The target was a Nudix hydrolase domain-containing protein from the Patescibacteria group, or possibly one domain of it. The site lay mainly on helices near its C-terminus and the loop that follows them.

Target sequence: MSKFQKIESIGIVLLNAQNKVLVVFKKMTRVWEYPQGTREVNEDPLETLKREVAEETNIKNFRLVKDFCKKTYYRFSRDKELFDKTVTYFLGMTNEEVKLSEEHEQYRWCSFEEANRLFRHENHKKVLEAVVKRLGQPLIYLD

Starting antibody Fv: VH: QVQLVQSGAEVKKPGSSVKVSCKVSGGSIKDHFYNWVRQAPGQGLEWMGRIFPLFKLTNYAQKFQGRVTITADESTSTAYMELSSLRSEDTAVYYCARLEFESRTLIWGQGTMVTVSS VL: DIQMTQSPSSLSASVGDRVTITCQASQDIRKAVNWYQHKPGKAPNLLISDASSLQTGVPSRFSGSGSGTHFTFTISSLQPEDIATYYCQHIFNLFVLTFGQGTKLEIK

Modelled complex:
Amino acid sequence: MSKFQKIESIGIVLLNAQNKVLVVFKKMTRVWEYPQGTREVNEDPLETLKREVAEETNIKNFRLVKDFCKKTYYRFSRDKELFDKTVTYFLGMTNEEVKLSEEHEQYRWCSFEEANRLFRHENHKKVLEAVVKRLGQPLIYLD
Amino acid sequence: QVQLVQSGAEVKKPGSSVKVSCKVSGGSIKDHFYNWVRQAPGQGLEWMGRIFPLFKLTNYAQKFQGRVTITADESTSTAYMELSSLRSEDTAVYYCARLEFESRTLIWGQGTMVTVSS
Amino acid sequence: DIQMTQSPSSLSASVGDRVTITCQASQDIRKAVNWYQHKPGKAPNLLISDASSLQTGVPSRFSGSGSGTHFTFTISSLQPEDIATYYCQHIFNLFVLTFGQGTKLEIK
Repeated sequence: MSKFQKIESIGIVLLNAQNKVLVVFKKMTRVWEYPQGTREVNEDPLETLKREVAEETNIKNFRLVKDFCKKTYYRFSRDKELFDKTVTYFLGMTNEEVKLSEEHEQYRWCSFEEANRLFRHENHKKVLEAVVKRLGQPLIYLD
Repeated sequence: QVQLVQSGAEVKKPGSSVKVSCKVSGGSIKDHFYNWVRQAPGQGLEWMGRIFPLFKLTNYAQKFQGRVTITADESTSTAYMELSSLRSEDTAVYYCARLEFESRTLIWGQGTMVTVSS
Repeated sequence: DIQMTQSPSSLSASVGDRVTITCQASQDIRKAVNWYQHKPGKAPNLLISDASSLQTGVPSRFSGSGSGTHFTFTISSLQPEDIATYYCQHIFNLFVLTFGQGTKLEIK
């Protein structure tokens, strides 16, 4: 039986004051996605999220929406190795401007329609739909 | 500024259907919740249902399940509410209303009077 | 489902009177209440958001207060143009819009 290597990543759907979604273009993968990064050993999800958001976008201040957590799962192969990836997405709000790291070519603040059009993977679209369902309820923030 | 402009008043016979339009100016229809609310004479405001057009997500009040259909045409930026099997108690002013997420407030259309009579 | 019970159903008052309308939610909704003024032939007009936040252009004689399950809407000095039906609406769960029954305000 093939053995799948596990990858756990933390991502965020980040909205600004105009309800635009932050999407980033990763140089290596050449796709638009939400900001995300791999969970480090002994790091809880919130620590990972704060570190990854700051590293990718230089956004340091954002507020997480309570009671939103969407997990996605997919498998892929690379260099004859098999991977089983889980990405856990949170929802947050910010008024800060983006300053990209050297790892990224581009970013955009998108409407939901634009983001949905830019995403190539169904998982990203499903996360966006889950966000819209959550936004139909009062926004309560974690402090 | 965003405006919601509704179709004109209608007079209908019992047992027929009505379809009210709500055209959005000043932006895309896809990215917002559009609610339908009615007020019958001497009655309060009554929520009927809503749509989020991008994902075609609809929800209907239980009272109207099976009689109401809410749709949107993205190419014309227009939301629709269709109510079937009309009765005299369906005589009301029908409003569309767009939810503004962050403020949790509504932008209203001007209303459409629907009169159901023999 | 959250129910909103509004009181009174109708109210007669004189110009200059202080008018008070109350709304009770069936569960704790923090400050998630909006207040609307509705005049015949017009769309509902938002006066107060989040229990107490006065909307731009709304006269200062209108105010709101409360949290939890009990909410109050006040007109400090009634004017002739304030004749309308007033509604509370919870905004705690926007999946379903829920309005109080309304209070019809009349001039004596």

Binder residues are marked heavy or light and numbered sequentially along each chain. All structures and binding effects were computed, not measured. Each round mutated the best design so far, called the template.

## Round 1

Heavy Lys30Ile + Leu54Phe replaced a lysine salt-bridged to target Glu113 and a leucine resting against target Phe112 and Glu113. Predicted binding was greatly reduced, and no reliable pose emerged. Either the lost charge pair or the bulkier ring may have been responsible.

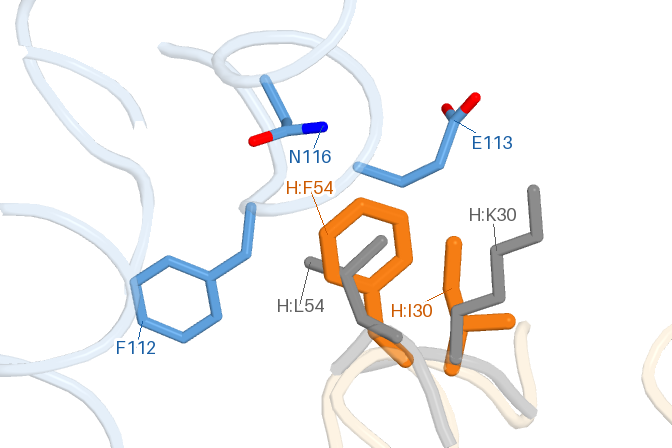
Heavy Lys30Ile + Leu54Phe near target Phe112 and Glu113, with old side chains gray, new ones orange and target residues blue. The close-ups each come from a single predicted structure, whose polar contacts are dashed; the discussion ignores those that don't recur across predictions.

## Round 2

Heavy Phe33Tyr added a hydroxyl to a ring that grazed target Val132. The variant came out far behind in the prediction and could not be placed confidently. A polar group may fit poorly beside this valine.

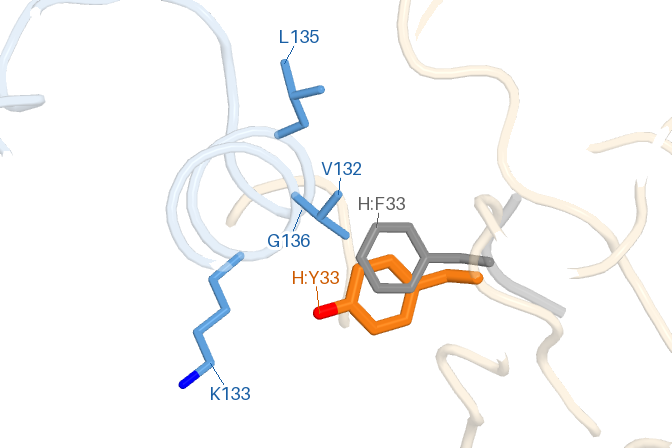
Heavy Phe33Tyr overlaid on the template pose, near target Val132 and Gly136.

## Round 3

In heavy Asp31Arg + light Ile91Phe, the original aspartate touched target Phe112 and Glu113, hydrogen-bonding to the latter's backbone despite their like charges. The isoleucine had no stable contact. The predicted effect was strongly negative, with no dependable pose. Losing the hydrogen bond may have outweighed any charge benefit, although the light mutation could also have contributed.

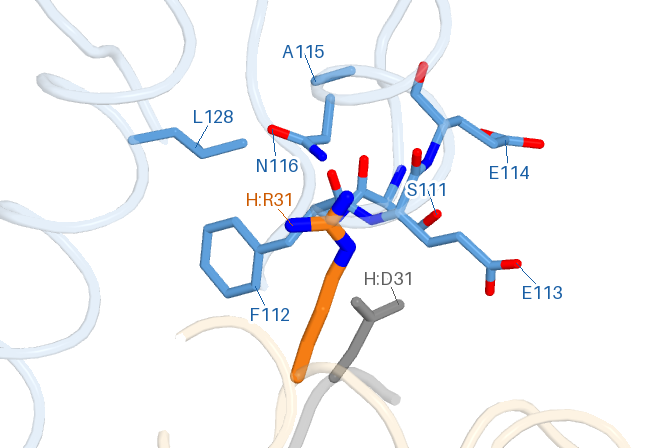
Heavy Asp31Arg overlaid on the template pose, near target Phe112 and Glu113.

## Round 4

Heavy Phe55Asp removed a ring lying against target Asn116, Leu128, Glu129 and Val132. It was predicted to weaken binding greatly, and the pose became uncertain. Aspartate probably sacrificed hydrophobic packing while bringing negative charge toward target Glu129.

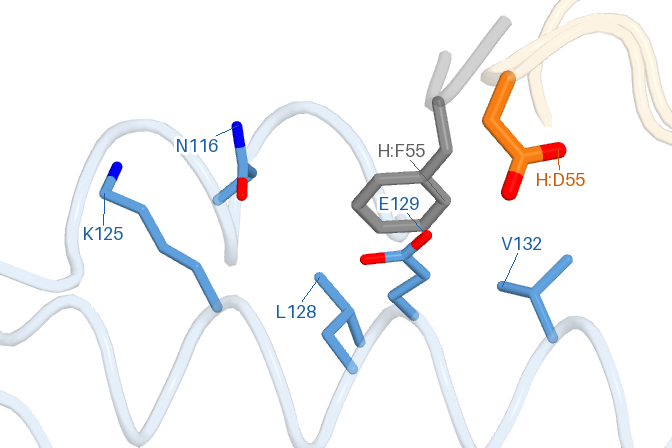
Heavy Phe55Asp near target Leu128, Glu129 and Val132.

## Round 5

Heavy Leu54His + light Asn93Phe changed the leucine on target Phe112 and Glu113 and an asparagine skimming target Gly136, Gln137 and Pro138. The pair underperformed severely in silico, leaving no trustworthy pose. As in round 1, a ring may have suited heavy position 54 poorly, but neither round isolated that change.

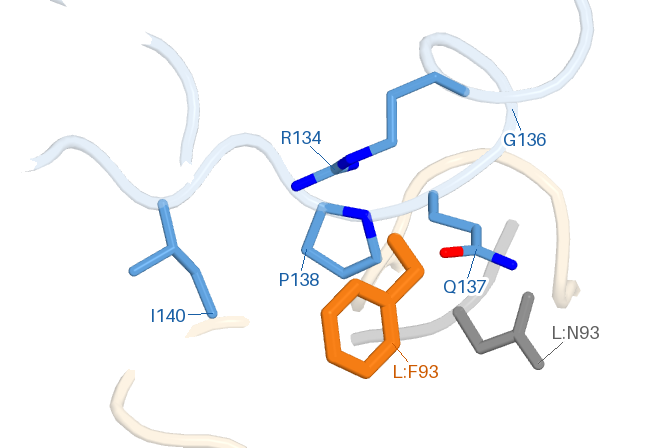
Light Asn93Phe overlaid on the template pose, near target Gly136, Gln137 and Pro138.

## Round 6

Heavy Phe55Leu substituted an aliphatic side chain for the ring on target Asn116, Leu128, Glu129 and Val132. Predicted binding fell sharply, and no convincing complex formed. Hydrophobicity alone seemed insufficient, suggesting that the ring's size or flat shape mattered.

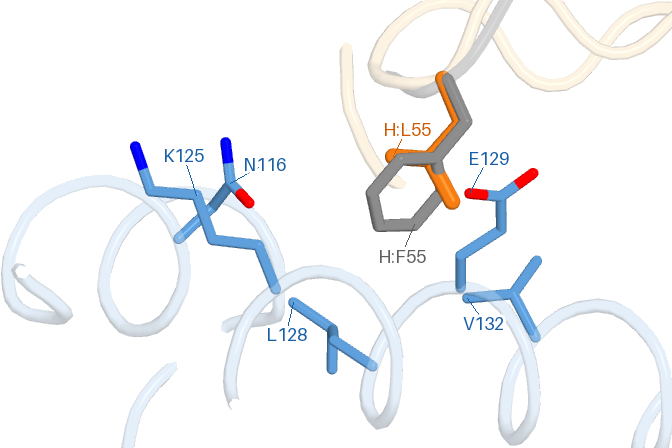
Heavy Phe55Leu near target Asn116, Leu128 and Val132.

## Round 7

Heavy Lys30Ser + heavy Asp31Gln + light Phe95Asn replaced the lysine paired with target Glu113, the aspartate bonded to that residue's backbone, and a ring brushing target Gly136. The variant came out ahead in the prediction and became the template.

Heavy Ser30 only grazed target Glu113, while heavy Gln31 hydrogen-bonded to target Ser111 and the Phe112 backbone. Light Asn95 and Leu94 settled against target Gly136, although heavy Glu74 approached the like-charged target Glu113. Closer loop packing may have helped, but no single mutation could be credited.

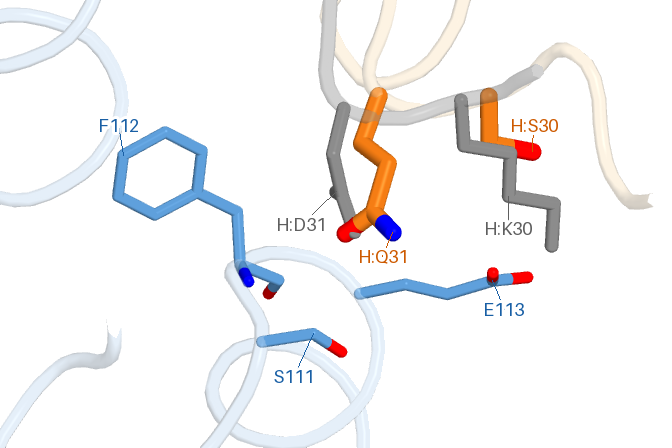
Heavy Lys30Ser + Asp31Gln near target Ser111, Phe112 and Glu113.

## Round 8

Heavy Ser30Lys + Phe55His changed the serine grazing target Glu113 and the ring covering target Asn116, Leu128, Glu129 and Val132. The predicted effect was large and negative, with the pose unresolved. Histidine may have been too small and polar for this patch, though its effect was not separated from the lysine's.

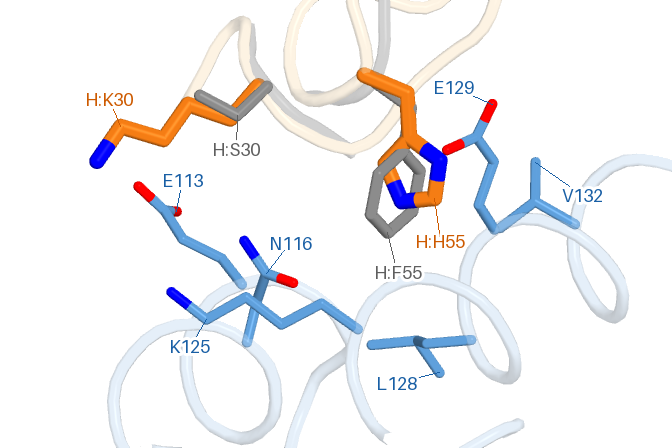
Heavy Ser30Lys + Phe55His overlaid on the template pose, near target Glu113, Leu128 and Val132.

## Round 9

Heavy Arg104Gln neutralized a residue in marginal contact with target Leu135 and Gln137. It underperformed by a wide margin in silico and gave no reliable pose. Those faint contacts did not explain so large a loss.

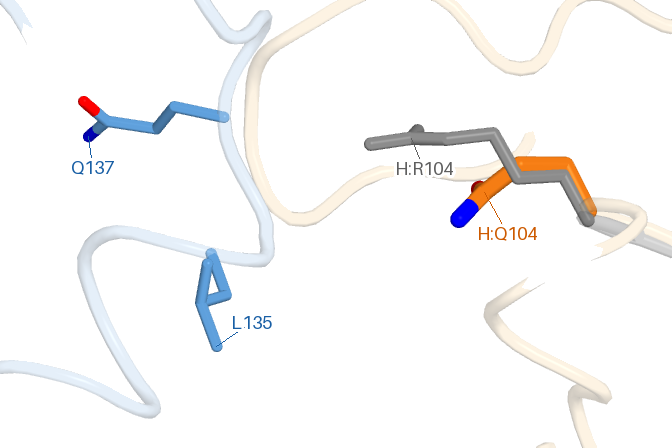
Heavy Arg104Gln overlaid on the template pose, near target Leu135 and Gln137.

## Round 10

Heavy Arg104Ile + light Phe92Ala replaced the arginine skimming target Leu135 and Gln137 and a ring resting on target Pro138. Predicted binding was much reduced, and the antibody's placement was uncertain. Aromatic rings pack well against proline, so alanine may have been costly, but losing the arginine could have sufficed.

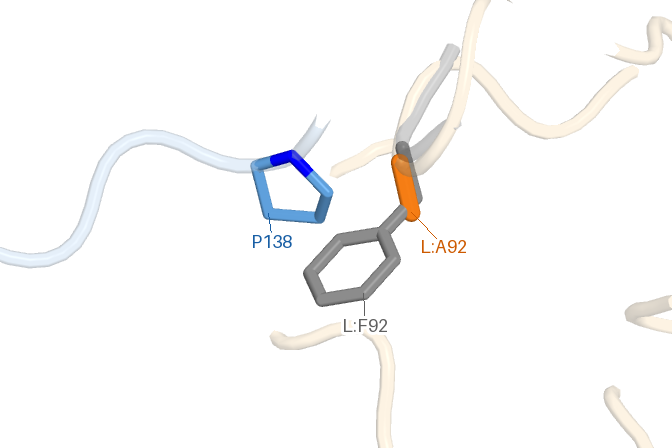
Light Phe92Ala overlaid on the template pose, near target Pro138.

## Round 11

Heavy Gln31Asp restored the starting residue in place of a glutamine hydrogen-bonded to target Ser111 and the Phe112 backbone. It was predicted to strengthen binding and was carried forward.

Aspartate kept a bond to target Ser111, lay against Phe112 and Glu113, and regained the Glu113 backbone bond. Carboxylates suit the exposed backbone amides at the start of a helix, which may have outweighed the nearby like charge. The gain in round 7 thus probably came from one or both of the other mutations.

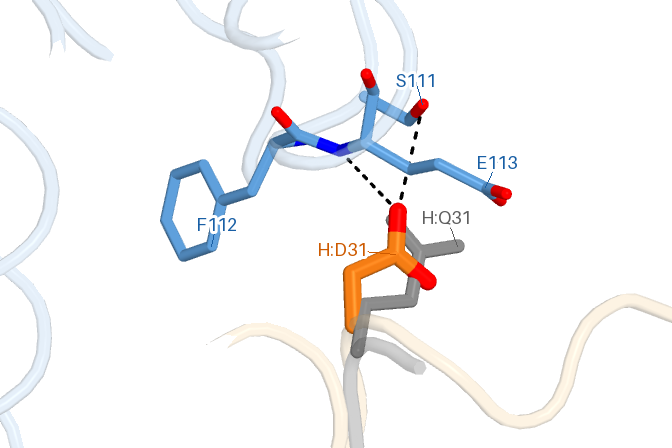
Heavy Gln31Asp near target Ser111, Phe112 and Glu113.

## Round 12

Heavy Arg104Gln was applied to the updated template, where the arginine lightly touched target Leu135, Gln137 and Leu139. The variant finished far behind in the prediction. Glutamine made similarly faint contacts with target Gln137, Pro138 and Leu139, leaving the loss unexplained, although arginine's charge or reach may have mattered.

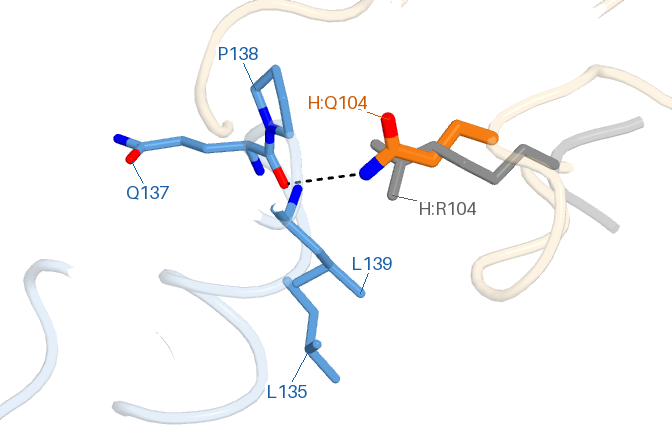
Heavy Arg104Gln near target Leu135, Gln137 and Leu139.

## Round 13

Heavy Arg104Gln + light Ala32Asn changed the arginine beside target Leu135, Gln137 and Leu139 and an alanine lacking persistent contact. Predicted binding dropped steeply. Heavy Gln104 grazed target Leu135, Gln137 and Pro138, light Asn32 met target Pro138, and heavy Phe101 reached target Phe112. The added packing apparently could not compensate for the arginine.

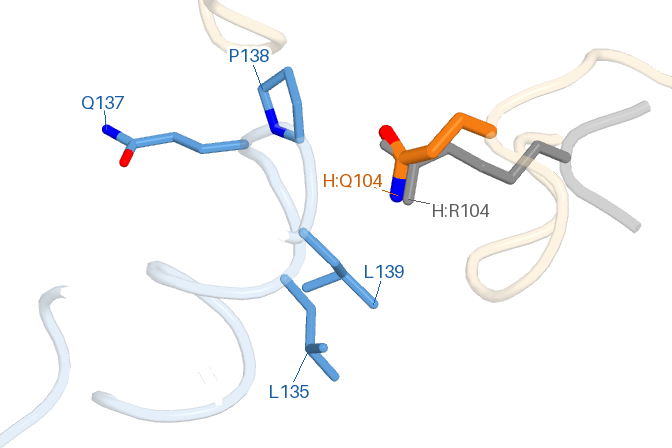
Heavy Arg104Gln near target Leu135, Gln137 and Pro138.

## Round 14

In heavy Leu57Arg + light Arg30Gly + light Asn93Phe, the original leucine lay on target Glu129, Val132 and Lys133. The original arginine brushed target Pro138, Leu139 and Ile140, and the asparagine rested on Pro138. The combination was predicted to weaken binding greatly, with no credible pose. The cause was unclear, though light Asn93Phe had also accompanied the loss in round 5.

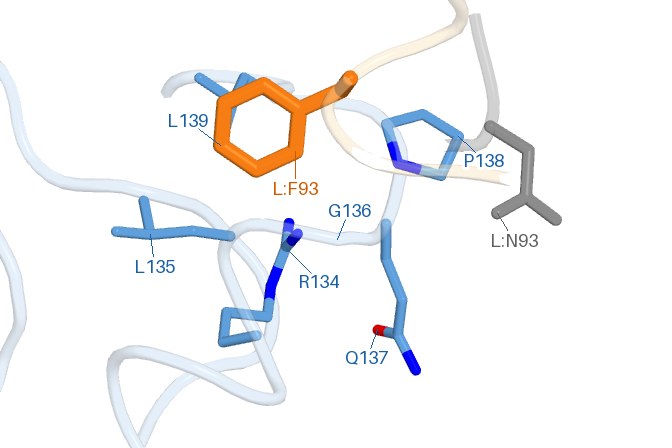
Light Asn93Phe overlaid on the template pose, near target Gln137 and Pro138.

## Round 15

Heavy Ser28Asn + Phe101Leu replaced a serine hydrogen-bonded to target Glu113 and a ring against target Leu135. The variant outperformed the template in silico and replaced it.

Heavy Asn28 made no lasting contact, heavy Leu101 touched both target Asn19 and Leu135, and heavy Glu74 no longer lay near target Glu113. A better leucine fit or reduced repulsion could explain the gain, but the mutations were not tested separately.

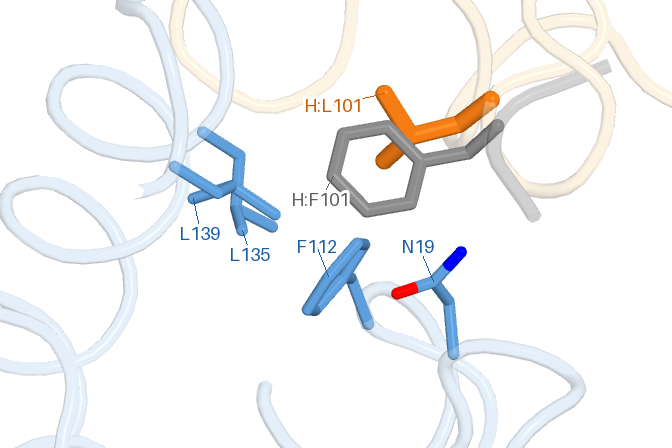
Heavy Phe101Leu near target Asn19 and Leu135.

## Round 16

Heavy Leu57Ile + heavy Glu102Leu + light Leu94Asn altered three loops. Heavy Leu57 had contacted target Glu129, Val132 and Lys133, and heavy Glu102 had skimmed target Ala17, Gln18 and Asn19. Light Leu94 had lain against target Gly136, their backbones hydrogen-bonded. Predicted binding was reduced, and the template was retained.

Heavy Ile57 lost target Glu129, light Asn94 only grazed target Gln137, and heavy Leu54 lost target Asn116. These losses apparently outweighed new packing by heavy Leu102 on target Ala17, Asn19 and Met93 and by heavy Phe33 on target Gly136.

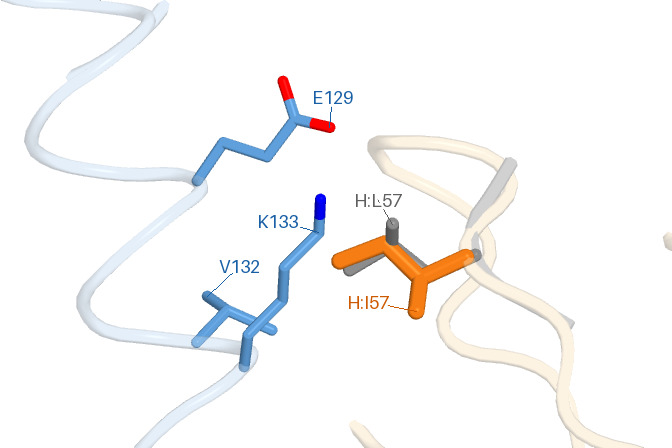
Heavy Leu57Ile near target Glu129, Val132 and Lys133.

## Final design and target preferences

The best design came from round 15 and was far ahead of the start in the prediction. It carried heavy Ser28Asn + heavy Lys30Ser + heavy Phe101Leu + light Phe95Asn.

Final sequence: VH: QVQLVQSGAEVKKPGSSVKVSCKVSGGNISDHFYNWVRQAPGQGLEWMGRIFPLFKLTNYAQKFQGRVTITADESTSTAYMELSSLRSEDTAVYYCARLELESRTLIWGQGTMVTVSS VL: DIQMTQSPSSLSASVGDRVTITCQASQDIRKAVNWYQHKPGKAPNLLISDASSLQTGVPSRFSGSGSGTHFTFTISSLQPEDIATYYCQHIFNLNVLTFGQGTKLEIK

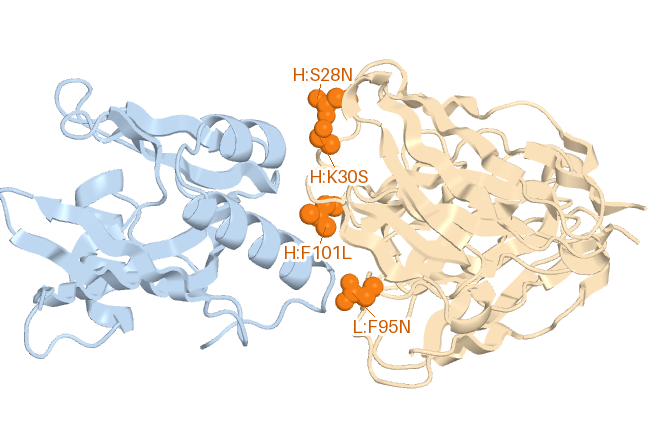
The final complex, with the target pale blue, the binder pale orange and side chains that differ from the start as orange spheres.

The predictions favored a hydrophobic heavy-chain surface over the target helices. Phenylalanines at heavy positions 33, 52 and 55 converged on target Val132, flanked by leucines at 54 and 57. Aspartate was preferred at heavy 31, bonding to target Ser111 and the Glu113 backbone, whereas the salt bridge from heavy 30 was dispensable. Heavy Asn28, Ser30 and Leu101 and light Asn95 were supported only in combinations.

Along the target loop, the predictions favored arginine at heavy 104, which hydrogen-bonded to the target Leu135 backbone in the final model. Light Leu94 and Arg30 bonded to the backbones of target Gly136 and Leu139, respectively, while light Phe92 and Asn93 covered target Pro138.

The changes most clearly disfavored were a hydroxyl on heavy Phe33, a smaller or charged replacement for heavy Phe55, and glutamine at heavy 104. Rings at heavy 54 or light 93 also appeared unfavorable, although only combined mutations tested them.